# Mutating a minibinder against carbon monoxide dehydrogenase subunit G

The surface that our binder covered had three parts: the exposed edge of a strand, a loop offering both backbone groups and hydrophobic side chains, and one face of a helix. It belonged to a bacterial protein, carbon monoxide dehydrogenase subunit G.

The target sequence: MGVFSAKTTAEAVVPHERSRIWDVLVDPTLVAQMTPFVKRIDASGDYWRWSMTGLEVLGVGFAPSFTERMVLEDQERLEFHHEPPENEKERAGVNGWYDLSEAQGGTRLETSLEICVSLPLPRAAGPAVRSTMKGVMATMGDRFSKNLLDYLAKG

The starting minibinder, 66 residues long: MYKQIGDNYLAELRGDKIYFYKKPDPGSPDPEPLLVLELKDSDFDEEFFEETAENVLNFFRQLLDQ

Every structure here was predicted, and every verdict on binding was computed from those models rather than measured.

At the outset, the binder's fourth strand paired with the target's edge from Gly54 to Leu58. The binder loop that followed met the target loop around Phe37, and the binder's helix ran along the target's from Ala128 to Arg143. A script chose the mutations, making each mutant from the best design so far, which I'll call the working design.

## Asp30Glu

We began in a binder loop, where Asp30 made no lasting contact with the target. With glutamate there, computed binding was essentially unchanged, and the working design stayed as it was. Glu30 found no partner either, as one might expect of a conservative change away from the interface.

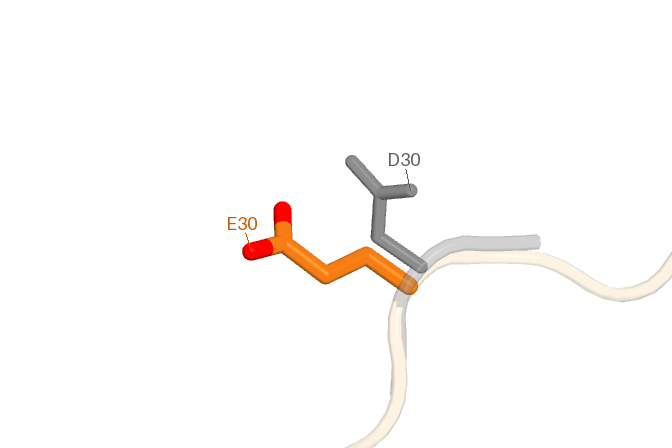
Asp30Glu, with the old side chain in gray and the new in orange; target residues, blue in these close-ups, were too distant to be drawn. Dashes in these pictures mark polar contacts in a single prediction; the text counts only contacts that most of the models share.

## Lys40Arg

The binder's Lys40 hydrogen-bonded to the target backbone at Ala32, Thr35 and Val38, and rested against Val38. The arginine mutant came out ahead in the prediction and became the working design.

Arg40 kept those bonds and lay against the target's Pro36 and Phe37. Farther off, binder Glu47 gained a salt bridge to target Lys146. Arginine's broad, flat guanidinium group may have suited this loop because it can address several carbonyls while covering neighboring side chains.

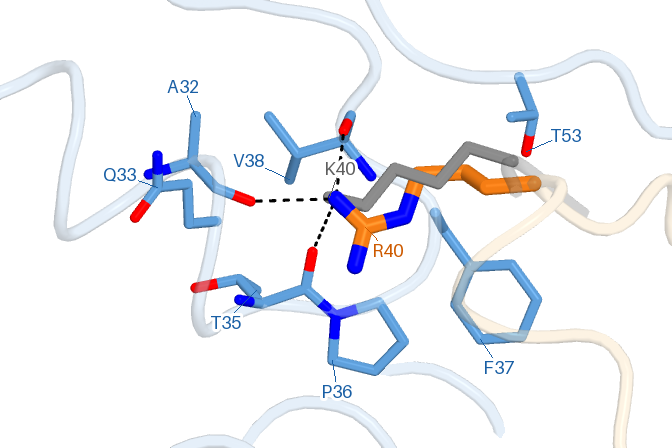
Lys40Arg among target residues Ala32, Thr35, Pro36, Phe37 and Val38.

## Asp30Glu, Ser42Gln and Phe59Leu

Of these binder residues, only Phe59 steadily engaged the target, at Ser131, Lys134 and Gly135 on its helix. This mutant underperformed in silico and was set aside.

Leu59 sat instead against target Ala128, Val129 and Thr132, Gln42 grazed target Gln33 and Arg143, and Glu30 remained free. Since Asp30Glu alone had been neutral, the cost probably came from one or both of the other mutations in this setting.

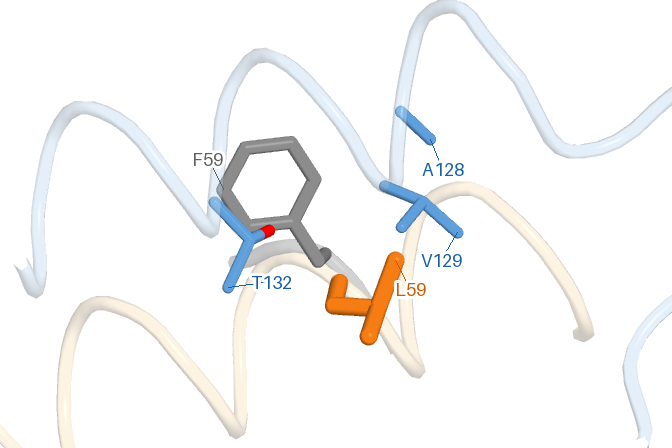
Phe59Leu beside target Ala128, Val129 and Thr132, with the old binder superimposed on the new pose.

## Leu34Trp, Leu35Arg and Glu51Gln

On the binder's strand, Leu34 paired its backbone with target Leu58, and Leu35 leaned on target Thr132. On its helix, Glu51 formed a salt bridge with target Arg143.

Computed binding fell steeply. The mutant could not be placed reliably, leaving no new contacts to inspect. Crowding along the strand or the loss of a negative charge could each have contributed.

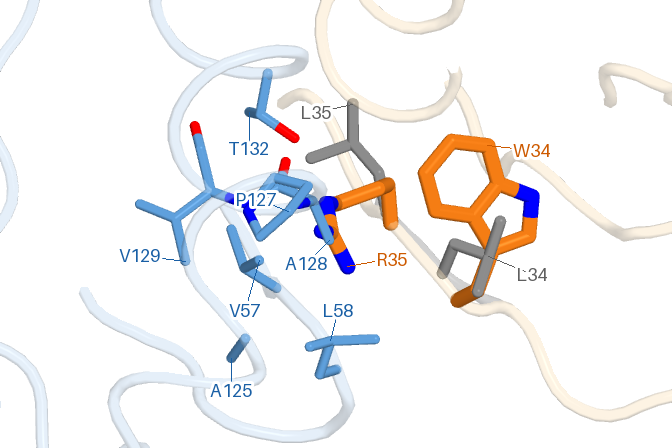
Leu35Arg and Leu34Trp near target Val57, Leu58 and Thr132, with the mutant overlaid on the earlier pose.

## Leu34Trp, Val36Tyr and Arg40Leu

The binder's Leu34 and Val36 made backbone hydrogen bonds to target Leu58 and Glu56, while Arg40 held the target loop. The prediction put this mutant far behind.

Trp34 and Tyr36 preserved the strand pairing. Leu40, however, lay against target Lys39 and Thr53, with no side-chain donors to offer the loop. I suspect those missing bonds mattered, although the two aromatic residues may have shared the blame.

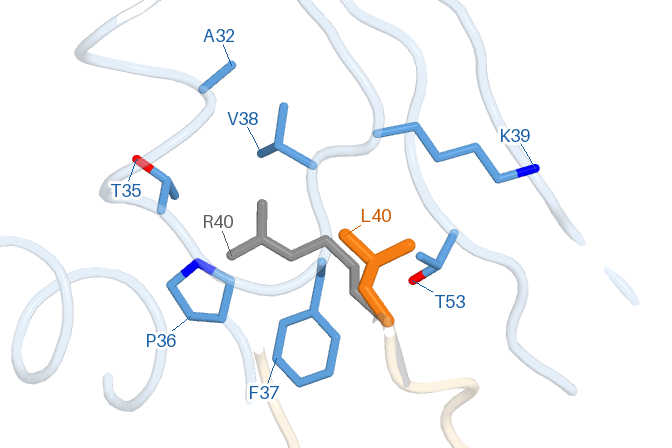
Arg40Leu with target Ala32, Thr35, Val38, Lys39 and Thr53.

## Leu34Phe, Asp43Val and Glu51Trp

Here binder Leu34 paired with target Leu58, Asp43 touched target Pro36 and hydrogen-bonded to the backbone of Phe37, and Glu51 bridged to target Arg143. In silico, the mutant underperformed badly.

No dependable arrangement of the complex emerged. Two acidic side chains with polar partners had become hydrophobic, which offered a plausible but untested explanation.

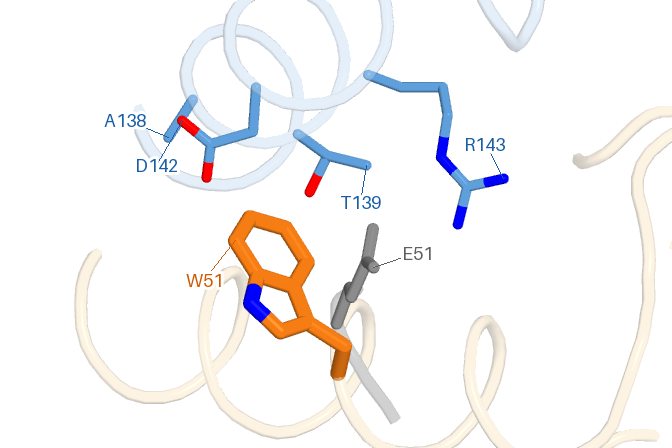
Glu51Trp near target Thr139, Asp142 and Arg143, with the mutant placed on the earlier pose.

## Leu34Glu, Arg40Ile and Asp43Val

The binder's Arg40 and Asp43 both bonded to the backbone of the target loop, and Leu34 to that of target Leu58. Computed binding went down sharply, and the binder's position became uncertain. Neither isoleucine nor valine can make side-chain hydrogen bonds, so a lost hold on the loop seemed likely, with the role of Glu34 unresolved.

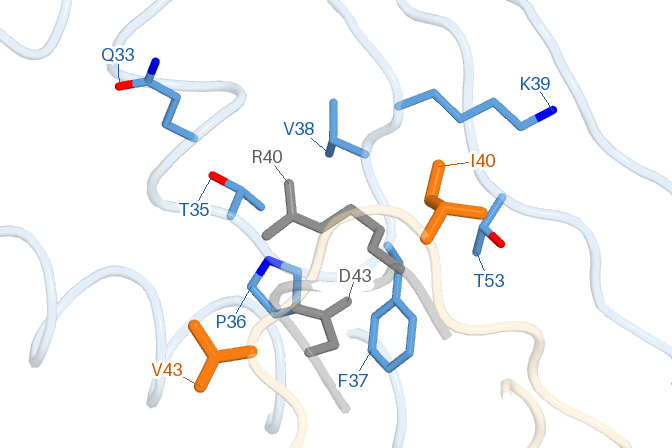
Arg40Ile and Asp43Val beside the target's Thr35, Pro36, Phe37 and Val38.

## Leu34Val, Thr52His and Leu63Ser

Along with Leu34, the partner of target Leu58, this mutant changed two binder helix residues: Thr52, against target Thr139, and Leu63, against target Arg130 and Ser131. It finished well behind in the prediction.

The modelled placement was too doubtful to explain why. A histidine might have crowded the space between the helices, but nothing isolated that effect.

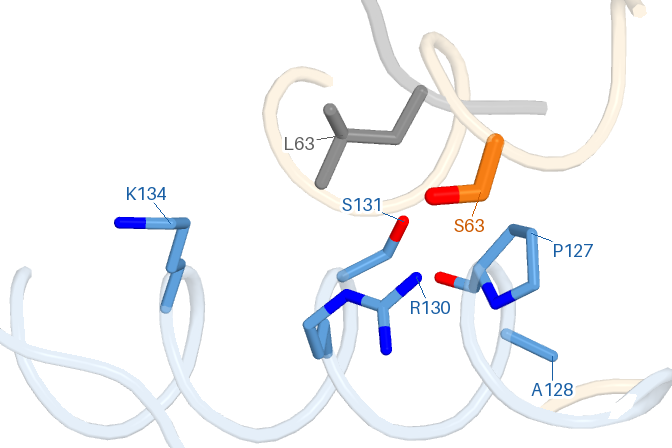
Leu63Ser near target Pro127, Arg130 and Ser131, with the mutant superimposed on the earlier pose.

## Leu39Gly

Just beyond the binder's strand, Leu39 rested on the target's Phe37. This single mutation sent computed binding a long way down.

Gly39 only brushed target Phe37 and Thr53, and nearby, binder Leu37 lost target Val136 while Arg40 lost target Pro36. Glycine removes a hydrophobic side chain and loosens the backbone, so leucine had probably both covered the aromatic ring and steadied the binder's loop.

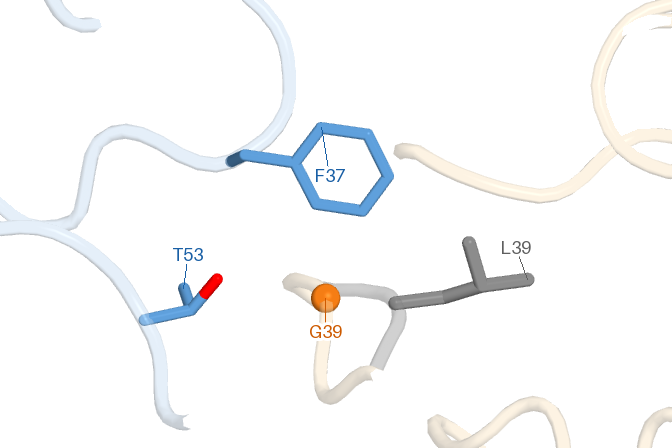
Leu39Gly next to target Phe37 and Thr53.

## Leu35Asn, Leu37Tyr and Asn55Leu

Binder Leu35 touched target Thr132, and Leu37 touched target Phe37 and Val136. Binder Asn55 met target Ala138 and hydrogen-bonded to Thr139 and Asp142. The mutant trailed by a wide margin in silico.

The binder shifted, with Asn35 and Tyr37 bonding to the target backbone at Gly54 and Phe37, and Leu55 lying on target Gly135 and Val136. Meanwhile, binder Val36 lost its pairing with target Glu56. The new bonds apparently could not repay a disrupted strand.

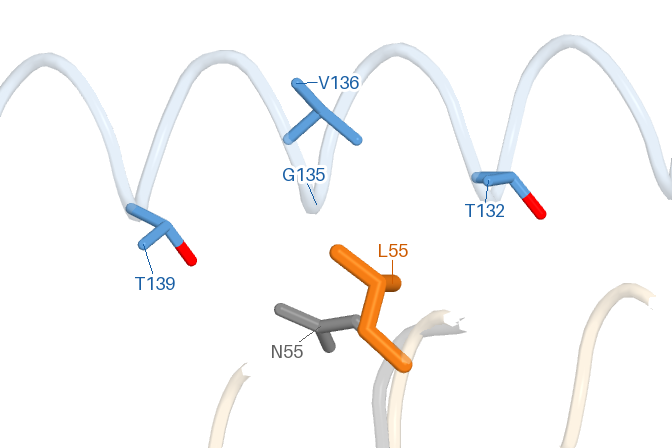
Asn55Leu with target Gly135, Val136 and Thr139, the old binder overlaid on the new pose.

## Leu35Ala, Asn55His and Phe59Leu

All three binder residues faced the target helix: Leu35 at Thr132, Asn55 at Ala138, Thr139 and Asp142, and Phe59 at Ser131, Lys134 and Gly135. Computed binding went up, and these mutations joined Arg40 in the working design.

Again the binder moved. Ala35 skimmed target Glu56 and Val57, His55 hydrogen-bonded to target Thr139 and the Gly135 backbone, and Leu59 met target Ala128, Val129 and Thr132. Binder Glu38 also gained a salt bridge with target Lys39. Remember that Phe59Leu had appeared in a losing mutant, so the benefit may have depended on how the three settled together.

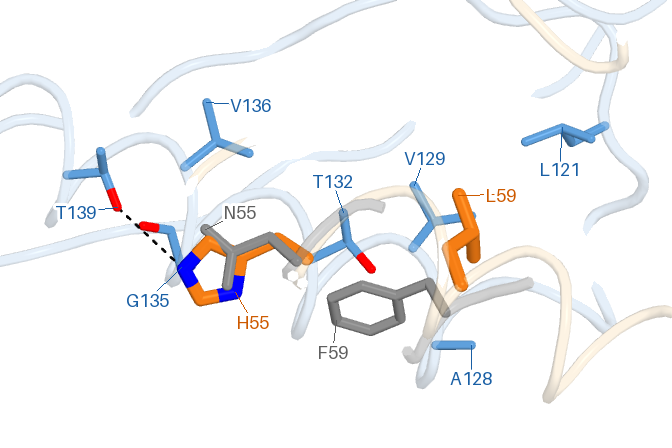
Asn55His and Phe59Leu along target Ala128, Thr132, Gly135 and Thr139, with the old binder fitted onto the new pose.

## Ala35Ile, Glu38Phe and Asp45Asn

Binder Ala35 scarcely reached the target strand, whereas Glu38 bonded to target Thr53 and Gly54 and bridged to Lys39. Binder Asp45 had its own salt bridge, with target Arg143. This combination came out far behind in the prediction.

Ile35 contacted target Val57 and Thr132. Phe38 kept the backbone pairing but lost glutamate's side-chain bonds, and Asn45 disengaged. Removing acids opposite basic residues may have hurt, as may the accompanying loss of hydrogen bonds from binder His55.

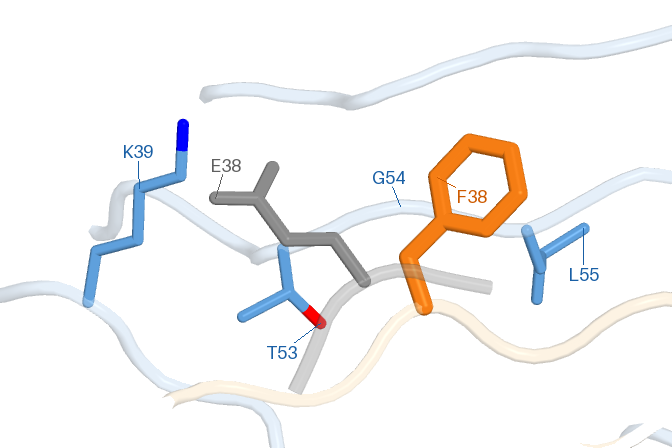
Glu38Phe beside target Lys39, Thr53, Gly54 and Leu55.

## Leu10Tyr, Phe48Ile and Gln62Lys

Binder Leu10 had no regular partner on the target, Phe48 lay among target Pro36, Phe37, Thr139 and Arg143, and Gln62 touched target Ala128. The mutant outperformed the working design in silico and replaced it.

Ile48 retained target Phe37 and Arg143, while Tyr10 and Lys62 made no persistent contact. Binder Arg40 regained target Pro36, although Asp45 lost its salt bridge. Perhaps the smaller residue at 48 let the loops settle together, but the contacts did not clearly explain the gain.

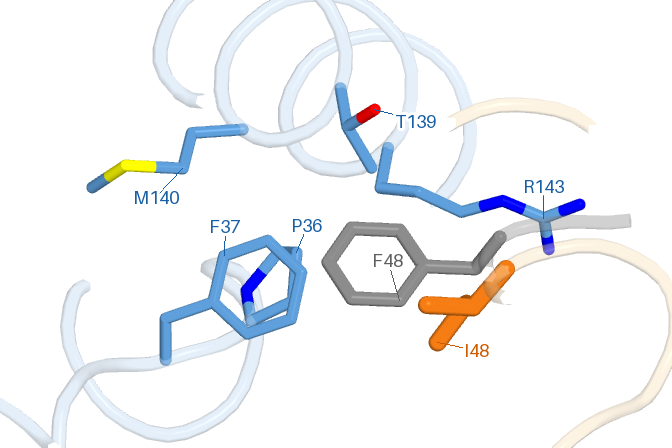
Phe48Ile among target Pro36, Phe37, Thr139 and Arg143.

## Asp45Phe, Ile48Tyr and Leu63His

By now binder Asp45 only grazed target Arg143. Ile48 sat against target Phe37 and Arg143, and Leu63 against target Pro127 and Ala128. A large drop in computed binding followed these mutations.

Phe45 found no partner, Tyr48 exchanged target Phe37 for Pro36, and His63 kept only Pro127. Binder Arg40 lost its bond to target Thr35, and Glu38 its bridge to target Lys39, suggesting that added bulk had unsettled the region around the loop.

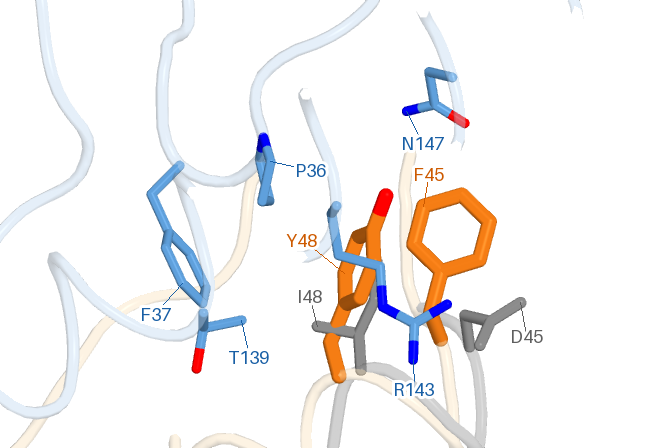
Ile48Tyr and Asp45Phe near target Pro36, Phe37 and Arg143.

## Asp43His

The binder's Asp43 nestled against target Pro36 and Phe37, hydrogen-bonding to the latter's backbone. With histidine there, the design fell behind in the prediction.

His43 actually bonded to the target backbone at both Thr35 and Phe37, but binder Arg40 lost its hold on Thr35 and Pro36. The histidine seemed to compete with its neighbor, a reminder to ask what a new bond displaces.

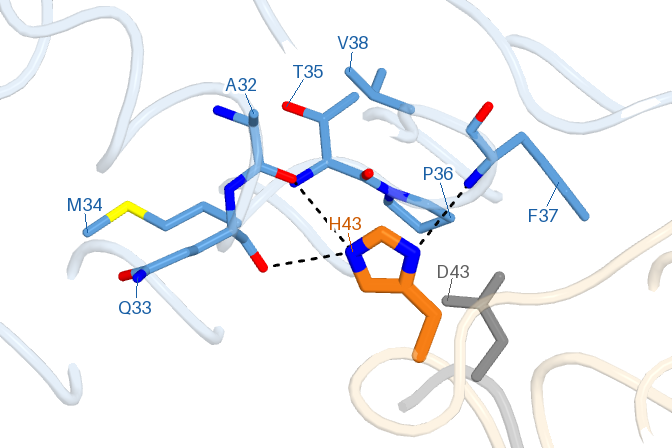
Asp43His beside target Thr35, Pro36 and Phe37.

## Tyr2Arg, Pro33Gln and Leu63Asn

Binder Tyr2 had no stable target contact, Pro33 brushed target Leu58, and Leu63 covered target Pro127 and Ala128. The prediction came out about level, so the working design stood.

Arg2 stayed unengaged, Gln33 lightly touched target Glu56 and Leu58, and Asn63 hydrogen-bonded to target Ser131. That bond may have offset the lost hydrophobic contact.

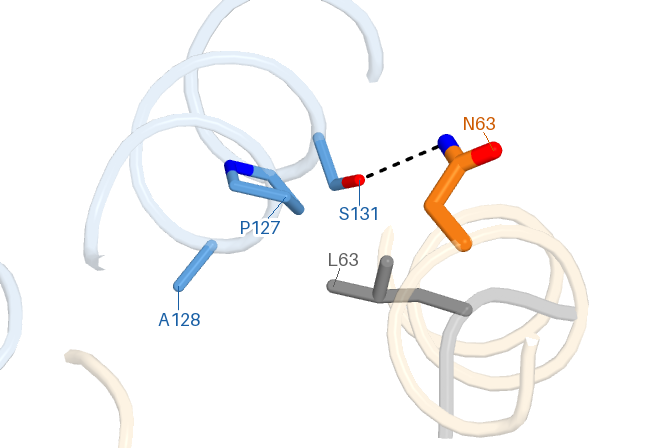
Leu63Asn with target Pro127, Ala128 and Ser131.

## Pro33Gln, Phe60Tyr and Leu63Asn

The same mutations of Pro33, near target Leu58, and Leu63, on target Pro127 and Ala128, now accompanied one at binder Phe60, which touched target Ala128, Ser131 and Thr132. Computed binding hardly moved, and nothing was carried forward.

Gln33 and Asn63 behaved as before, and Tyr60 hydrogen-bonded to target Thr132. Polar groups give up water to form such bonds, which might explain the lack of profit.

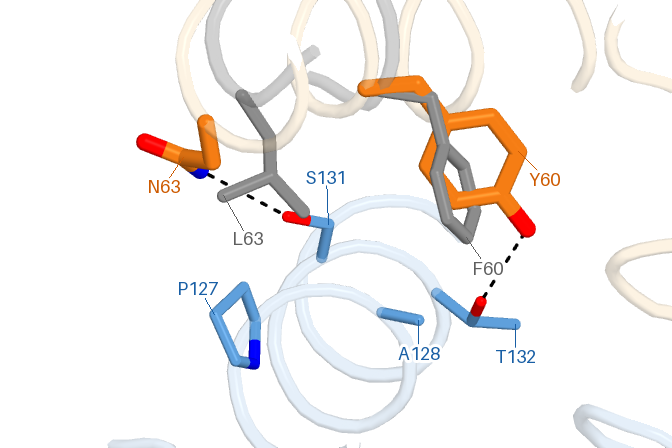
Phe60Tyr and Leu63Asn facing target Pro127, Ala128, Ser131 and Thr132.

## Leu63Asn

This mutant changed only binder Leu63, the neighbor of target Pro127 and Ala128. It roughly tied with the working design in silico and was not adopted.

Asn63 again bonded to target Ser131, while binder Leu64 took up the contacts with Pro127 and Ala128. The adjacent leucine probably compensated for the one removed.

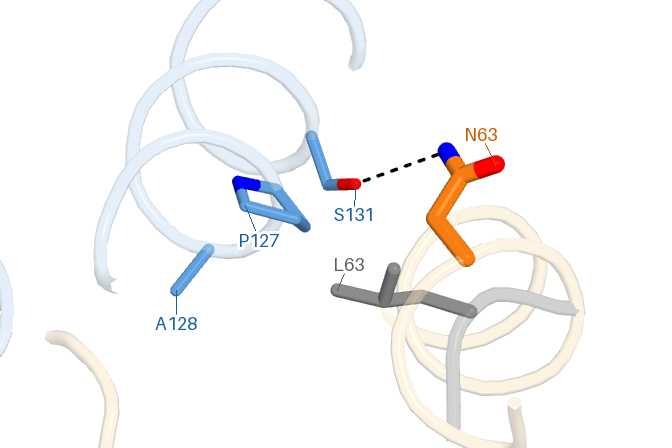
Leu63Asn on its own, beside target Pro127, Ala128 and Ser131.

## The mutations carried forward

The best design overall combined Leu10Tyr, Leu35Ala, Lys40Arg, Phe48Ile, Asn55His, Phe59Leu and Gln62Lys. It came out far ahead of the start in the prediction, with a confidently modelled interface, though only Lys40Arg had earned its place alone.

Its sequence: MYKQIGDNYYAELRGDKIYFYKKPDPGSPDPEPLAVLELRDSDFDEEIFEETAEHVLNLFRKLLDQ

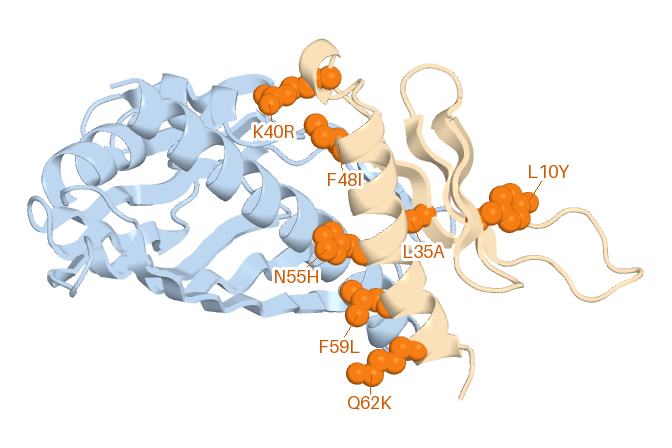
The whole final complex, with the target in pale blue, the binder in pale orange and the side chains that differ from the start as orange spheres.

So what did this target want? The predictions favored a binder strand paired to the target's edge through positions 34, 36 and 38, with glutamate at 38 facing target Lys39. Around the target loop, they favored arginine at binder position 40, a hydrophobic leucine at 39 and aspartate over histidine at 43, each supported by a single mutation.

Less certainly, because these changes came in groups, they favored a small residue at binder position 35, aliphatic side chains at 48 and 59, and a hydrogen-bonding histidine at 55, with acidic residues kept near target Arg143. Binder position 63 accepted leucine or asparagine, and 60 tolerated tyrosine in combination.

The things to avoid, by these predictions, were stripping the side chain from binder position 39, putting hydrophobic residues at 38, 40 or 43, and combining changes that disturbed the strand pairing or pulled Arg40 from the target loop.